# Minibinder interface with a DauR-like HTH domain protein

The target is the transcriptional regulator DauR-like HTH domain-containing protein.

Target sequence: MTESADHPPAAGDTAAASGNPSATLDHPLVSAVKPLVDAMGAELLGPEQAEQDDVVLAWEGRDVIAVRLPQLSDSLDHILAAMERRHGMPLADLDRKAKQSVVRTLEARGAFSVRHGVETVAGALGVSRFTVYNYLNREHAAKGE

Starting binder: PSEFEKKIEKLKKYEKDGFDAEGMLKLIKKMRENAGDYDEIVEFFLSRFEKFANEVIEKRKNQ

Structure prediction before any mutation:
């Protein structure tokens, strides 16, 4: 008995044929991760838009969505707001040690390579740019800066 | 959180197959490694997704 040729899979191979990733918000996976993605300031992308650092999620063996974590250049205000919620107060009201810790965390994430990053962080902390520079490099003279 | 739990319940329909539990764990790992002081509500969501993904993986090992 010969097998019938009744299984062309072509219709399911193009994700764009049924819509774009933002149009599939009722997909069970997308619907479930959307609150987390929004809360973190991350971005949902089509899987074909994913780059090396993005996370692609699959469904039934096919890639359906990608998540791009916030780059500091796109989300510095979001990250500062999240830090305020964690501390339970404006960053400007933090004591000196906590402000220094915030600056070190932000430096490690590249905040001070972002356009206007020093000004943005100084404004959130309620300090001068000079103070932010001091927090970044206590031994600035020893390092030749 | 009760709205979030409803979404998790919808995913349980697919815990035998379809749901990418390993991809979810990779996402959660990268989210935690993306340094930042996220609030406790975000950490709750991460932990709940992590618990669910691990449960799915364990169930699939036992099949």
């Amino acid at each position: 008995m010969t097998e019938s040729a009744d299984h062309p899979p072509a219709a399911g191979d193009t994700a764009a044929a049924s819509g774009n990733p933002s149009a599939t918000l009722d997909h069970p996976l997308v619907s479930a991760v959307k609150p987390l993605v929004d809360a973190m300031g991350a971005e949902l992308l089509g899987p074909e838009q994913a780059e090396q650092d993005d996370v692609v999620l699959a469904w039934e063996g096919r890639d359906v969505i990608a998540v791009r974590l916030p780059q500091l250049s796109d989300s510095l205000d979001h990250i500062l707001a999240a830090m305020e919620r964690r501390h339970g107060m404006p960053l400007a009201d933090l004591d000196r040690k906590a402000k220094q810790s915030v600056v070190r965390t932000l430096e490690a994430r590249g905040a001070f390579s972002v356009r206007h990053g020093v000004e943005t962080v100084a404004g959130a902390l309620g300090v001068s740019r000079f103070t932010v520079y001091n927090y970044l490099n206590r031994e600035h003279a020893a390092k030749g800066e | 959180p009760s709205e979030f739990e409803k979404k998790i319940e919808k995913l349980k329909k697919y815990e035998k197959d379809g749901f990418d539990a390993e991809g979810m764990l990779k996402l959660i790992k990268k989210m935690r490694e993306n340094a930042g002081d996220y609030d406790e509500i975000v950490e709750f969501f991460l932990s709940r997704f992590e618990k669910f993904a691990n449960e799915v993986i364990e169930k699939r090992k036992n099949q």

Every structure here, and every judgement that binding rises, falls or holds, is computed rather than measured.

## Helix 2 and its surroundings

In our computations, isoleucine in place of the binder's Gly36 is predicted to strengthen binding. Glycine at this loop position has no lasting contact with the target, whereas isoleucine rests against target Met83 and Thr105. The branched side chain probably helps by covering nonpolar surface that glycine cannot reach. This variant becomes the reference, the design on which further replacements are made.

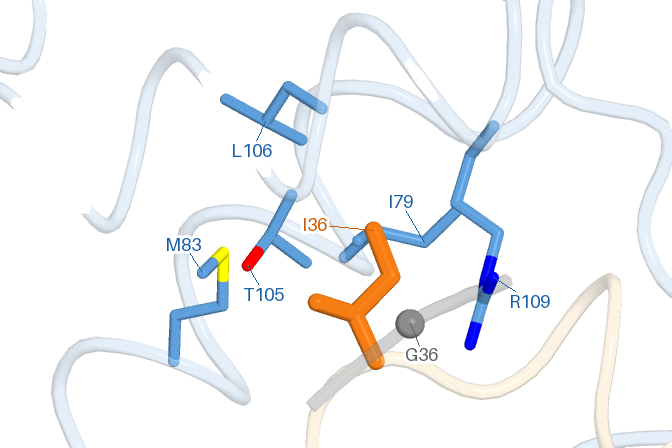
Isoleucine in place of Gly36 near target Met83, Thr105 and Arg109, with the old residue gray, the new one orange and target residues blue. Throughout, dashed lines are the polar contacts of just the one model drawn; the text goes by what most predictions agree on, which may be fewer bonds.

The next variant combines asparagine in place of Lys10, arginine in place of Tyr14 and phenylalanine in place of Met24, and the predicted verdict is a loss. Position 10 stays clear of the target. Arg14 keeps tyrosine's contact with target Trp59 and adds Pro28, while Phe24 extends from target Val33 to Leu29 and Leu57. However, binder Asp20 loses its hydrogen bond to the backbone of target Ala58. No single replacement can be blamed, and all three are dropped.

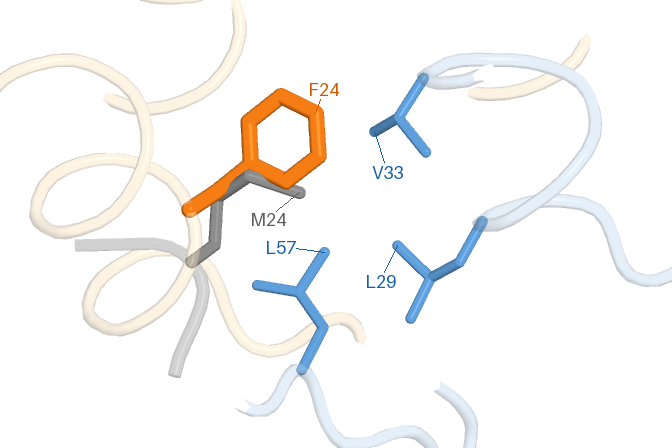
Phenylalanine in place of Met24, with target Leu29, Val33 and Leu57.

Binding-wise, the variant with isoleucine in place of Asn34 is predicted to be impaired. Asparagine, on helix 2, lies against target Leu69, and isoleucine also reaches Met40 and Pro70. Meanwhile, binder Leu11 loses target Trp59 and binder Met31 loses target Val37. In this setting, the local gain may cost a good fit elsewhere. The reference keeps Asn34.

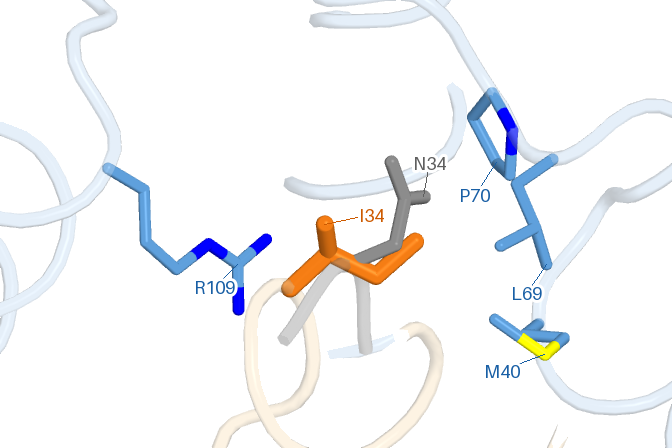
Isoleucine in place of Asn34, with target Met40, Leu69, Pro70 and Arg109.

## Helices 1 and 3 and the connecting loops

For proline in place of Leu11, predicted binding points steeply downward. Leucine sits on helix 1 against target Pro28, Ala32 and Trp59, and with proline the binder cannot be placed reliably. Proline lacks both leucine's reach and the backbone NH that a helix uses for hydrogen bonding, so it plausibly disrupts the contact and the helix together. Leu11 stays.

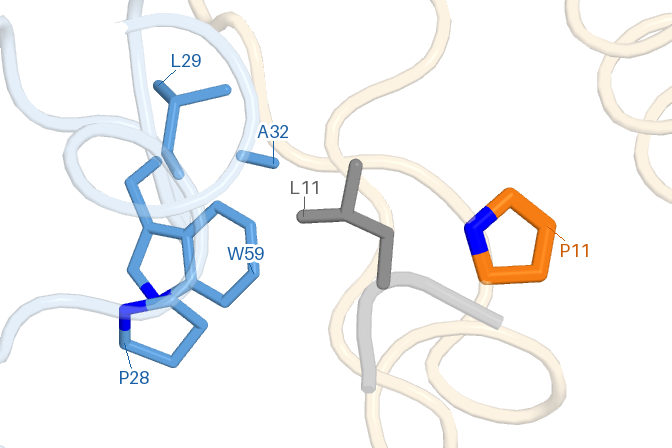
Proline in place of Leu11, overlaid on the earlier pose, with target Pro28, Leu29, Ala32 and Trp59.

As for aspartate in place of Ile41, the binder is expected to bind about as well as before. Neither side chain at this helix 3 position makes a consistent target contact, which probably explains why a charge is tolerated. Binder Ile36 picks up target Leu72 without evident benefit, and the reference is unchanged.

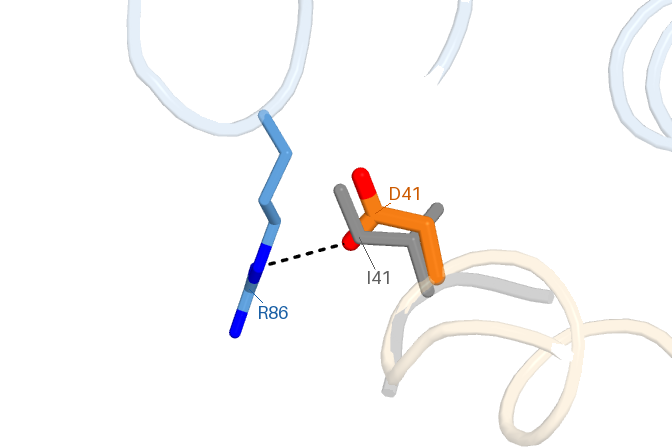
Aspartate in place of Ile41 near target Arg86, with the old binder overlaid on the new pose.

Built into the reference together, phenylalanine in place of Leu11, phenylalanine in place of Glu33 and leucine in place of Ala35 loosen predicted binding. Phe11 retains leucine's partners and adds target Leu29. Position 33 only grazes target Arg109 either way, while Leu35 settles against target Met40 and hydrogen-bonds to Arg109 through its backbone. Binder Lys7, though, loses target Ala32 and its bond to the Ser31 backbone. The added bulk may shift helix 1, but the replacements cannot be separated, and none is kept.

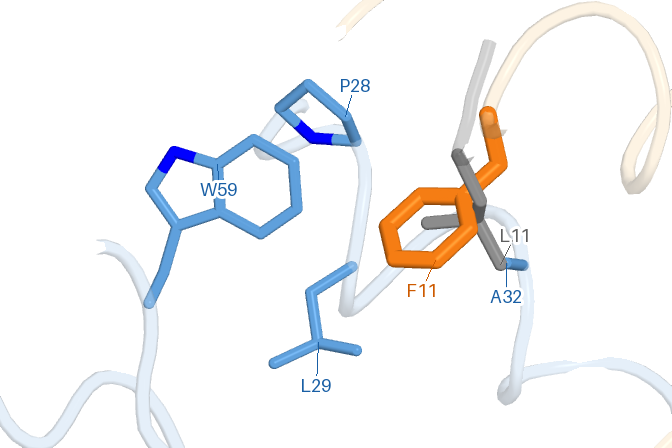
Phenylalanine in place of Leu11, with target Pro28, Leu29, Ala32 and Trp59.

Our calculations predict that valine in place of Asp37 leaves binding essentially unchanged. Aspartate lies against target Met83 and Arg86, whereas valine only brushes Ile79 and Arg109. Binder Val42 gains target Ala39 and Met40. Either that compensates, or an acid beside Arg86 contributes little. The reference retains Asp37.

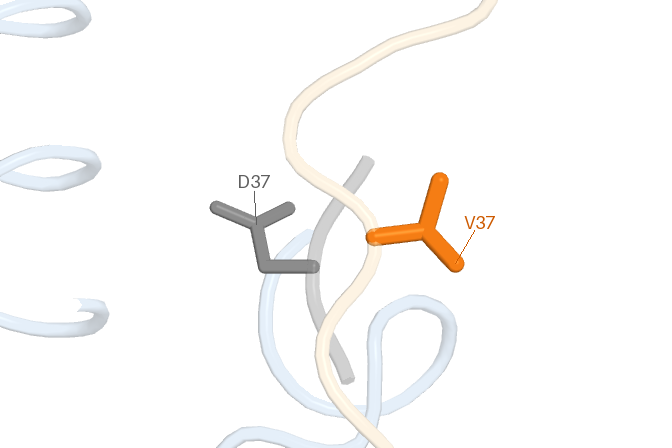
Valine in place of Asp37, with the old binder overlaid on the new pose.

Histidine in place of Asp20, leucine in place of Met31 and leucine in place of Ile36 are assessed together, and the computed verdict is a large loss. In the reference, Asp20 bonds to the backbone of target Ala58, Met31 lies among target Leu36, Val37, Met40 and Leu69, and Ile36 covers target Met83 and Thr105. The variant has no dependable pose, so it is unclear whether the altered polar group or the reshaped hydrophobic side chains matter more. It is discarded.

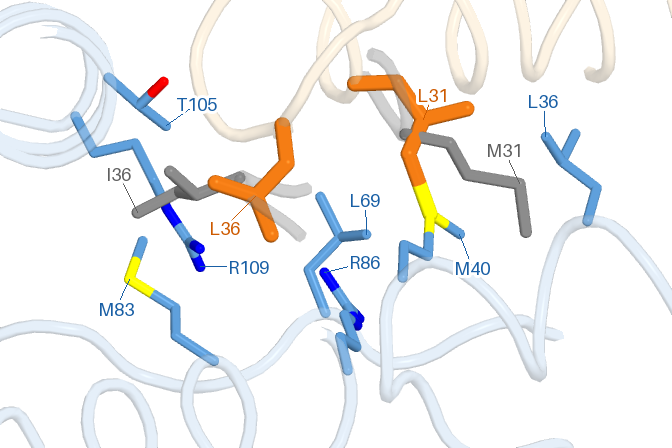
Leucines in place of Ile36 and Met31, with target Leu36, Met40, Leu69, Met83 and Thr105.

## Helix 3 against the target helix

With methionine in place of Phe45, predicted binding is improved. Phenylalanine has no persistent target contact in the reference, while methionine lies on target Pro35 and Leu36. A flexible, unbranched chain probably follows this helical surface more easily than a rigid ring. Binder Tyr38 also gains target Arg86. The new reference carries Ile36 and Met45.

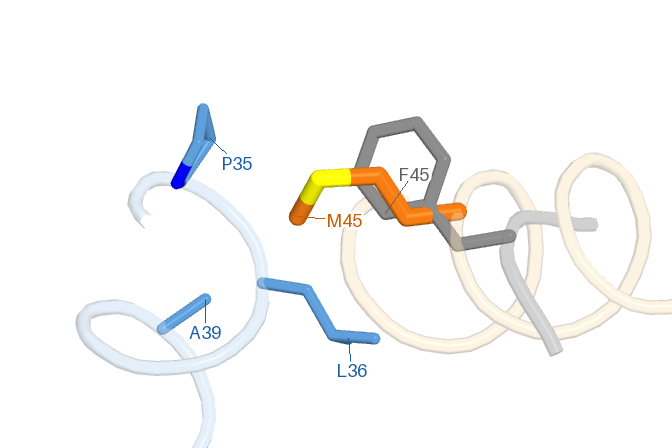
Methionine in place of Phe45, with target Pro35, Leu36 and Ala39.

Tyrosine in place of Val42 sends predicted binding sharply downward. Valine meets target Ala39 and Met40, and tyrosine keeps both and adds Leu36, so the contacts alone do not explain the drop. The large ring may crowd a space suited to a small side chain. Val42 stays.

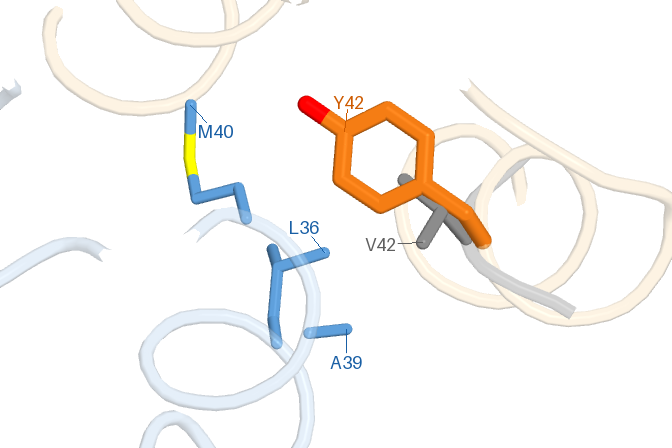
Tyrosine in place of Val42, with target Leu36, Ala39 and Met40 and the old binder overlaid on the new pose.

## Helix 2 and its flanking loops

With leucine in place of Phe19, isoleucine in place of Asn34 and arginine in place of Ala35, the binder ends up binding far worse in the prediction. In the reference, Phe19 covers target Leu29 and Trp59, Asn34 touches target Leu69 and bonds to Arg109 through its backbone, and Ala35 skims target Met40 and Arg109. No trustworthy pose emerges to show what changes, and the combination is not kept.

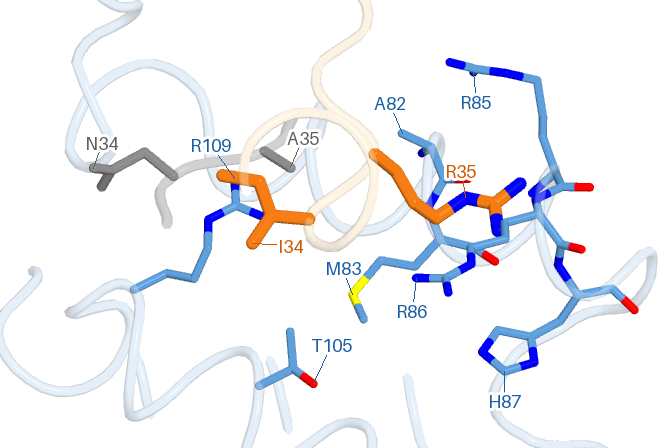
Isoleucine in place of Asn34 and arginine in place of Ala35, overlaid on the earlier pose, with target Met83, Arg86, Thr105 and Arg109.

Introduced into the reference, threonine in place of Glu33 preserves predicted binding. Both side chains make only glancing contact with target Arg109, so glutamate's charge appears to add little. Binder Tyr38 loses target Arg86 at no evident cost. The reference keeps Glu33.

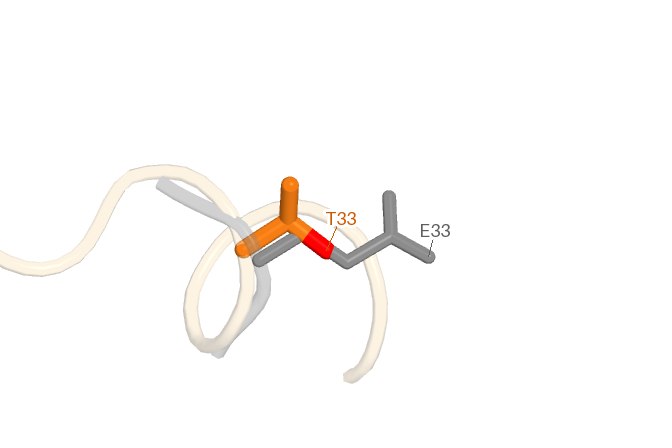
Threonine in place of Glu33, with the old binder overlaid on the new pose.

In our modelling, glutamate in place of Gly23 is predicted to weaken binding. Glycine sits on helix 2 just above target Val55 and Leu57, and glutamate brushes those and Val56 without bonding to them. Binder Asp20 loses its hydrogen bond to the target Ala58 backbone. A charged side chain beside this nonpolar strand probably disturbs the neighbouring loop's approach. Gly23 stays.

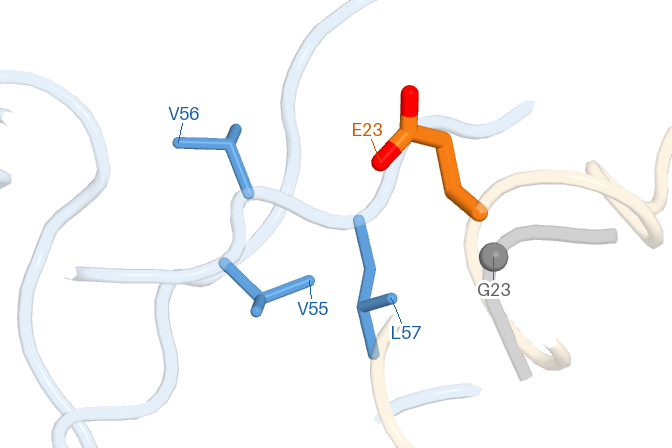
Glutamate in place of Gly23, with target Val55, Val56 and Leu57.

## Helix 1 and the loop that follows

Alanine in place of Lys7, phenylalanine in place of Tyr14 and valine in place of Phe49 together receive a predicted verdict of heavy loss. Lysine hydrogen-bonds to the side chain and backbone of target Ser31 and lies along Ala32 and Pro35, while alanine reaches only Ala32. Phe14 keeps target Pro28 and Trp59 and adds Leu29. Val49 holds target Leu36 but gives up Ala32 and Val33, and binder Leu11 loses target Pro28 and Trp59. Shrinking two side chains over the same target helix is a likely cause, and the variant is dropped.

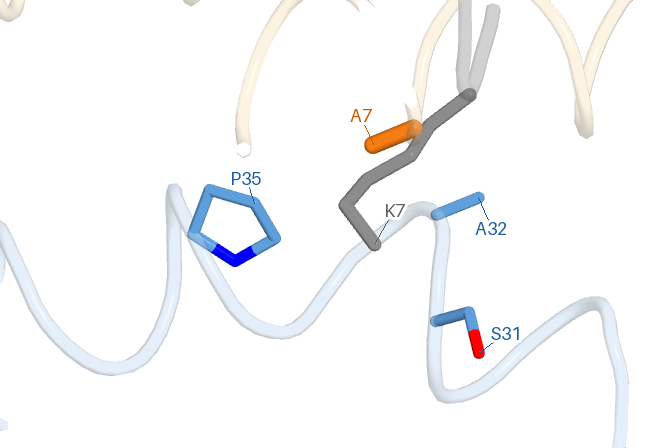
Alanine in place of Lys7 in the triple variant, with target Ser31, Ala32 and Pro35.

The variant with only alanine in place of Lys7 is impaired in predicted binding. Again the bonds to target Ser31 and the contact with Pro35 disappear. Lysine seems useful for both its polar tip and its long nonpolar stem. The drop is smaller than in the triple variant, suggesting that the replacements at 14 or 49 add to the cost there. Lys7 stays.

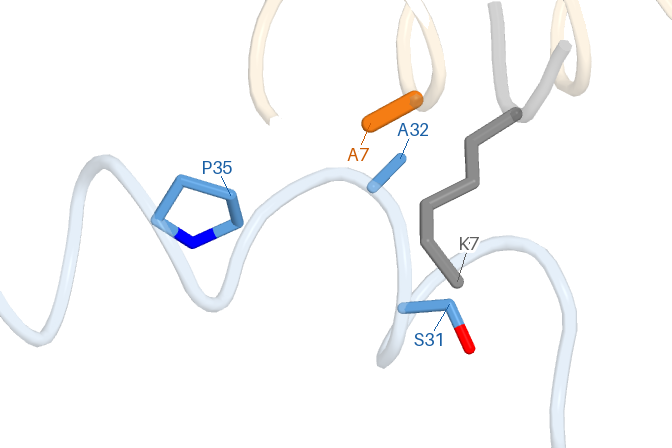
Alanine in place of Lys7 alone, with target Ser31, Ala32 and Pro35.

For asparagine in place of Glu15, leucine in place of Phe19 and isoleucine in place of Asn34, the predicted direction of binding is upward. Glu15 has no stable contact, whereas Asn15 rests on target Trp59 and Glu60 and hydrogen-bonds to Glu60. Leu19 keeps target Trp59 and cedes Leu29, which binder Leu11 picks up. Ile34 loses the backbone bond to target Arg109 but spreads across Met40, Leu69, Pro70 and Leu72. Binder Asp20 gains a backbone-to-backbone bond with target Ala58.

Ile34 was unfavorable alone in an earlier reference, and also alongside Leu19 and Arg35, so context appears to matter. Trading an acid for a hydrogen-bond donor beside target Glu60 is a plausible contributor, but Asn15 is never tested alone. All three replacements enter the reference.

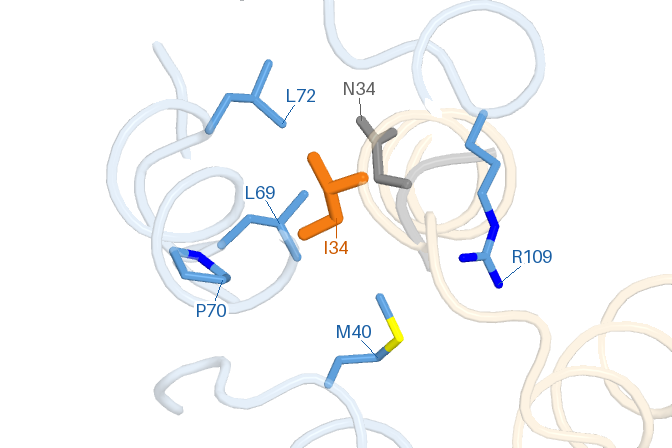
Isoleucine in place of Asn34, with target Met40, Leu69, Pro70, Leu72 and Arg109.

## Loop positions and aromatic side chains

As for arginine in place of Ala35, modelled binding stays about the same. Alanine only skims target Met40. Arg35 hydrogen-bonds to target Arg109, but through its backbone, so the new side chain seems to contribute little. Its tolerance here suggests that arginine alone does not explain the earlier loss with Leu19 and Ile34. The reference keeps Ala35.

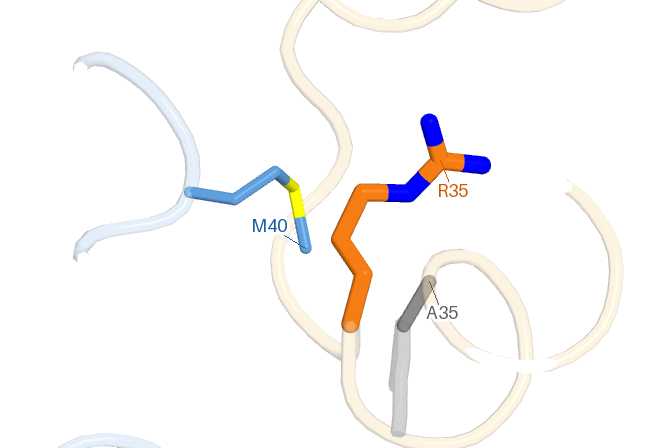
Arginine in place of Ala35, with target Met40.

Added to the reference, phenylalanine in place of Tyr14, alanine in place of Asp20 and isoleucine in place of Lys30 greatly loosen predicted binding. Tyr14 lies against target His27, Pro28 and Trp59. Asp20 bonds to the backbone of target Ala58, and Lys30 bonds to that of target Asp53 while touching Val55 and Leu69. The variant has no reliable pose. Removing three polar groups may leave the binder poorly oriented, though their individual shares are unknown. None of the replacements is kept.

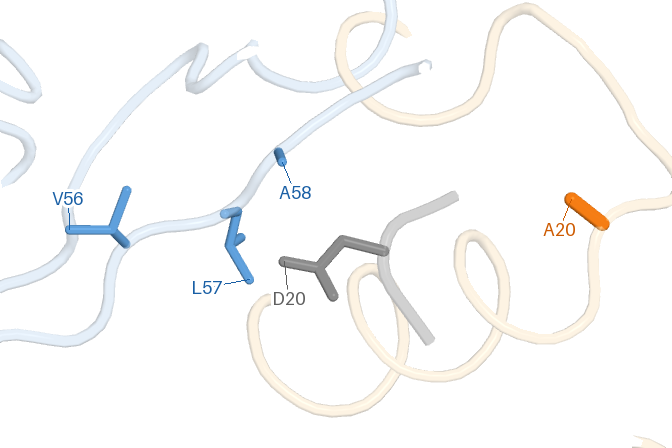
Alanine in place of Asp20, overlaid on the earlier pose, with target Val56, Leu57 and Ala58.

In our computations, alanine in place of Phe49 is predicted to weaken binding severely. The ring on helix 3 covers target Ala32, Val33 and Leu36, and alanine holds none of them. Binder Asn15 also stops resting on target Trp59 and Glu60, and binder Tyr14 loses target His27. The ring probably both fills this hydrophobic site and supports the surrounding interface, consistent with the loss in the Val49 variant. Phe49 stays.

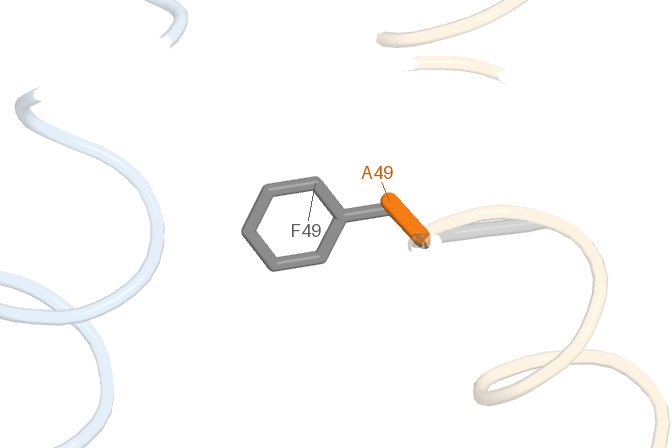
Alanine in place of Phe49, with the old binder overlaid on the new pose.

## The resulting interface

The best design overall carries Asn15, Leu19, Ile34, Ile36 and Met45. It is predicted to bind far better than the starting binder, with a confidently modelled interface.

Final binder: PSEFEKKIEKLKKYNKDGLDAEGMLKLIKKMREIAIDYDEIVEFMLSRFEKFANEVIEKRKNQ

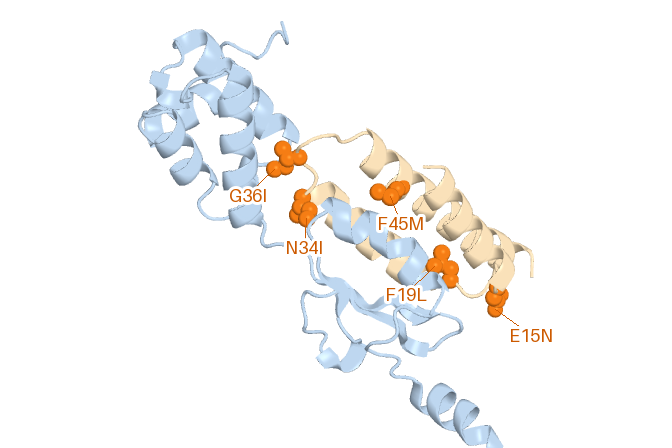
The final complex, with the target pale blue, the binder pale orange and side chains that differ from the start as orange spheres.

## What the target wants from a binder

The predictions favor close hydrophobic coverage of the target helix around Ala32 and Leu36. On the binder, that means a large ring at 49, flexible methionine at 45 and a small side chain at 42, with Leu46 alongside. Binder Leu27, Met31 and Ile34 extend the coverage to target Val55, Met40 and Leu69, although Ile34 is favored only in company with Asn15 and Leu19. Isoleucine is preferred to glycine at binder position 36, which finishes against target Ile79 and Arg109.

Around target Trp59, the favored arrangement uses binder Leu11, Tyr14, Asn15 and Leu19. Hydrogen bonds border the nonpolar surface: binder Lys7 to target Ser31, binder Asn15 and Gly18 to target Glu60, binder Asp20 to target Ala58, and binder Lys30 to target Asp53. Among these, only Lys7 is tested by a lone replacement.

The predictions disfavor proline at binder position 11, glutamate at 23, tyrosine at 42 and alanine at 7 or 49. Positions 33, 35, 37 and 41 tolerate the single replacements tried without gaining from them. Extra contact at one residue is not enough in itself, since several variants gain it and still lose predicted binding.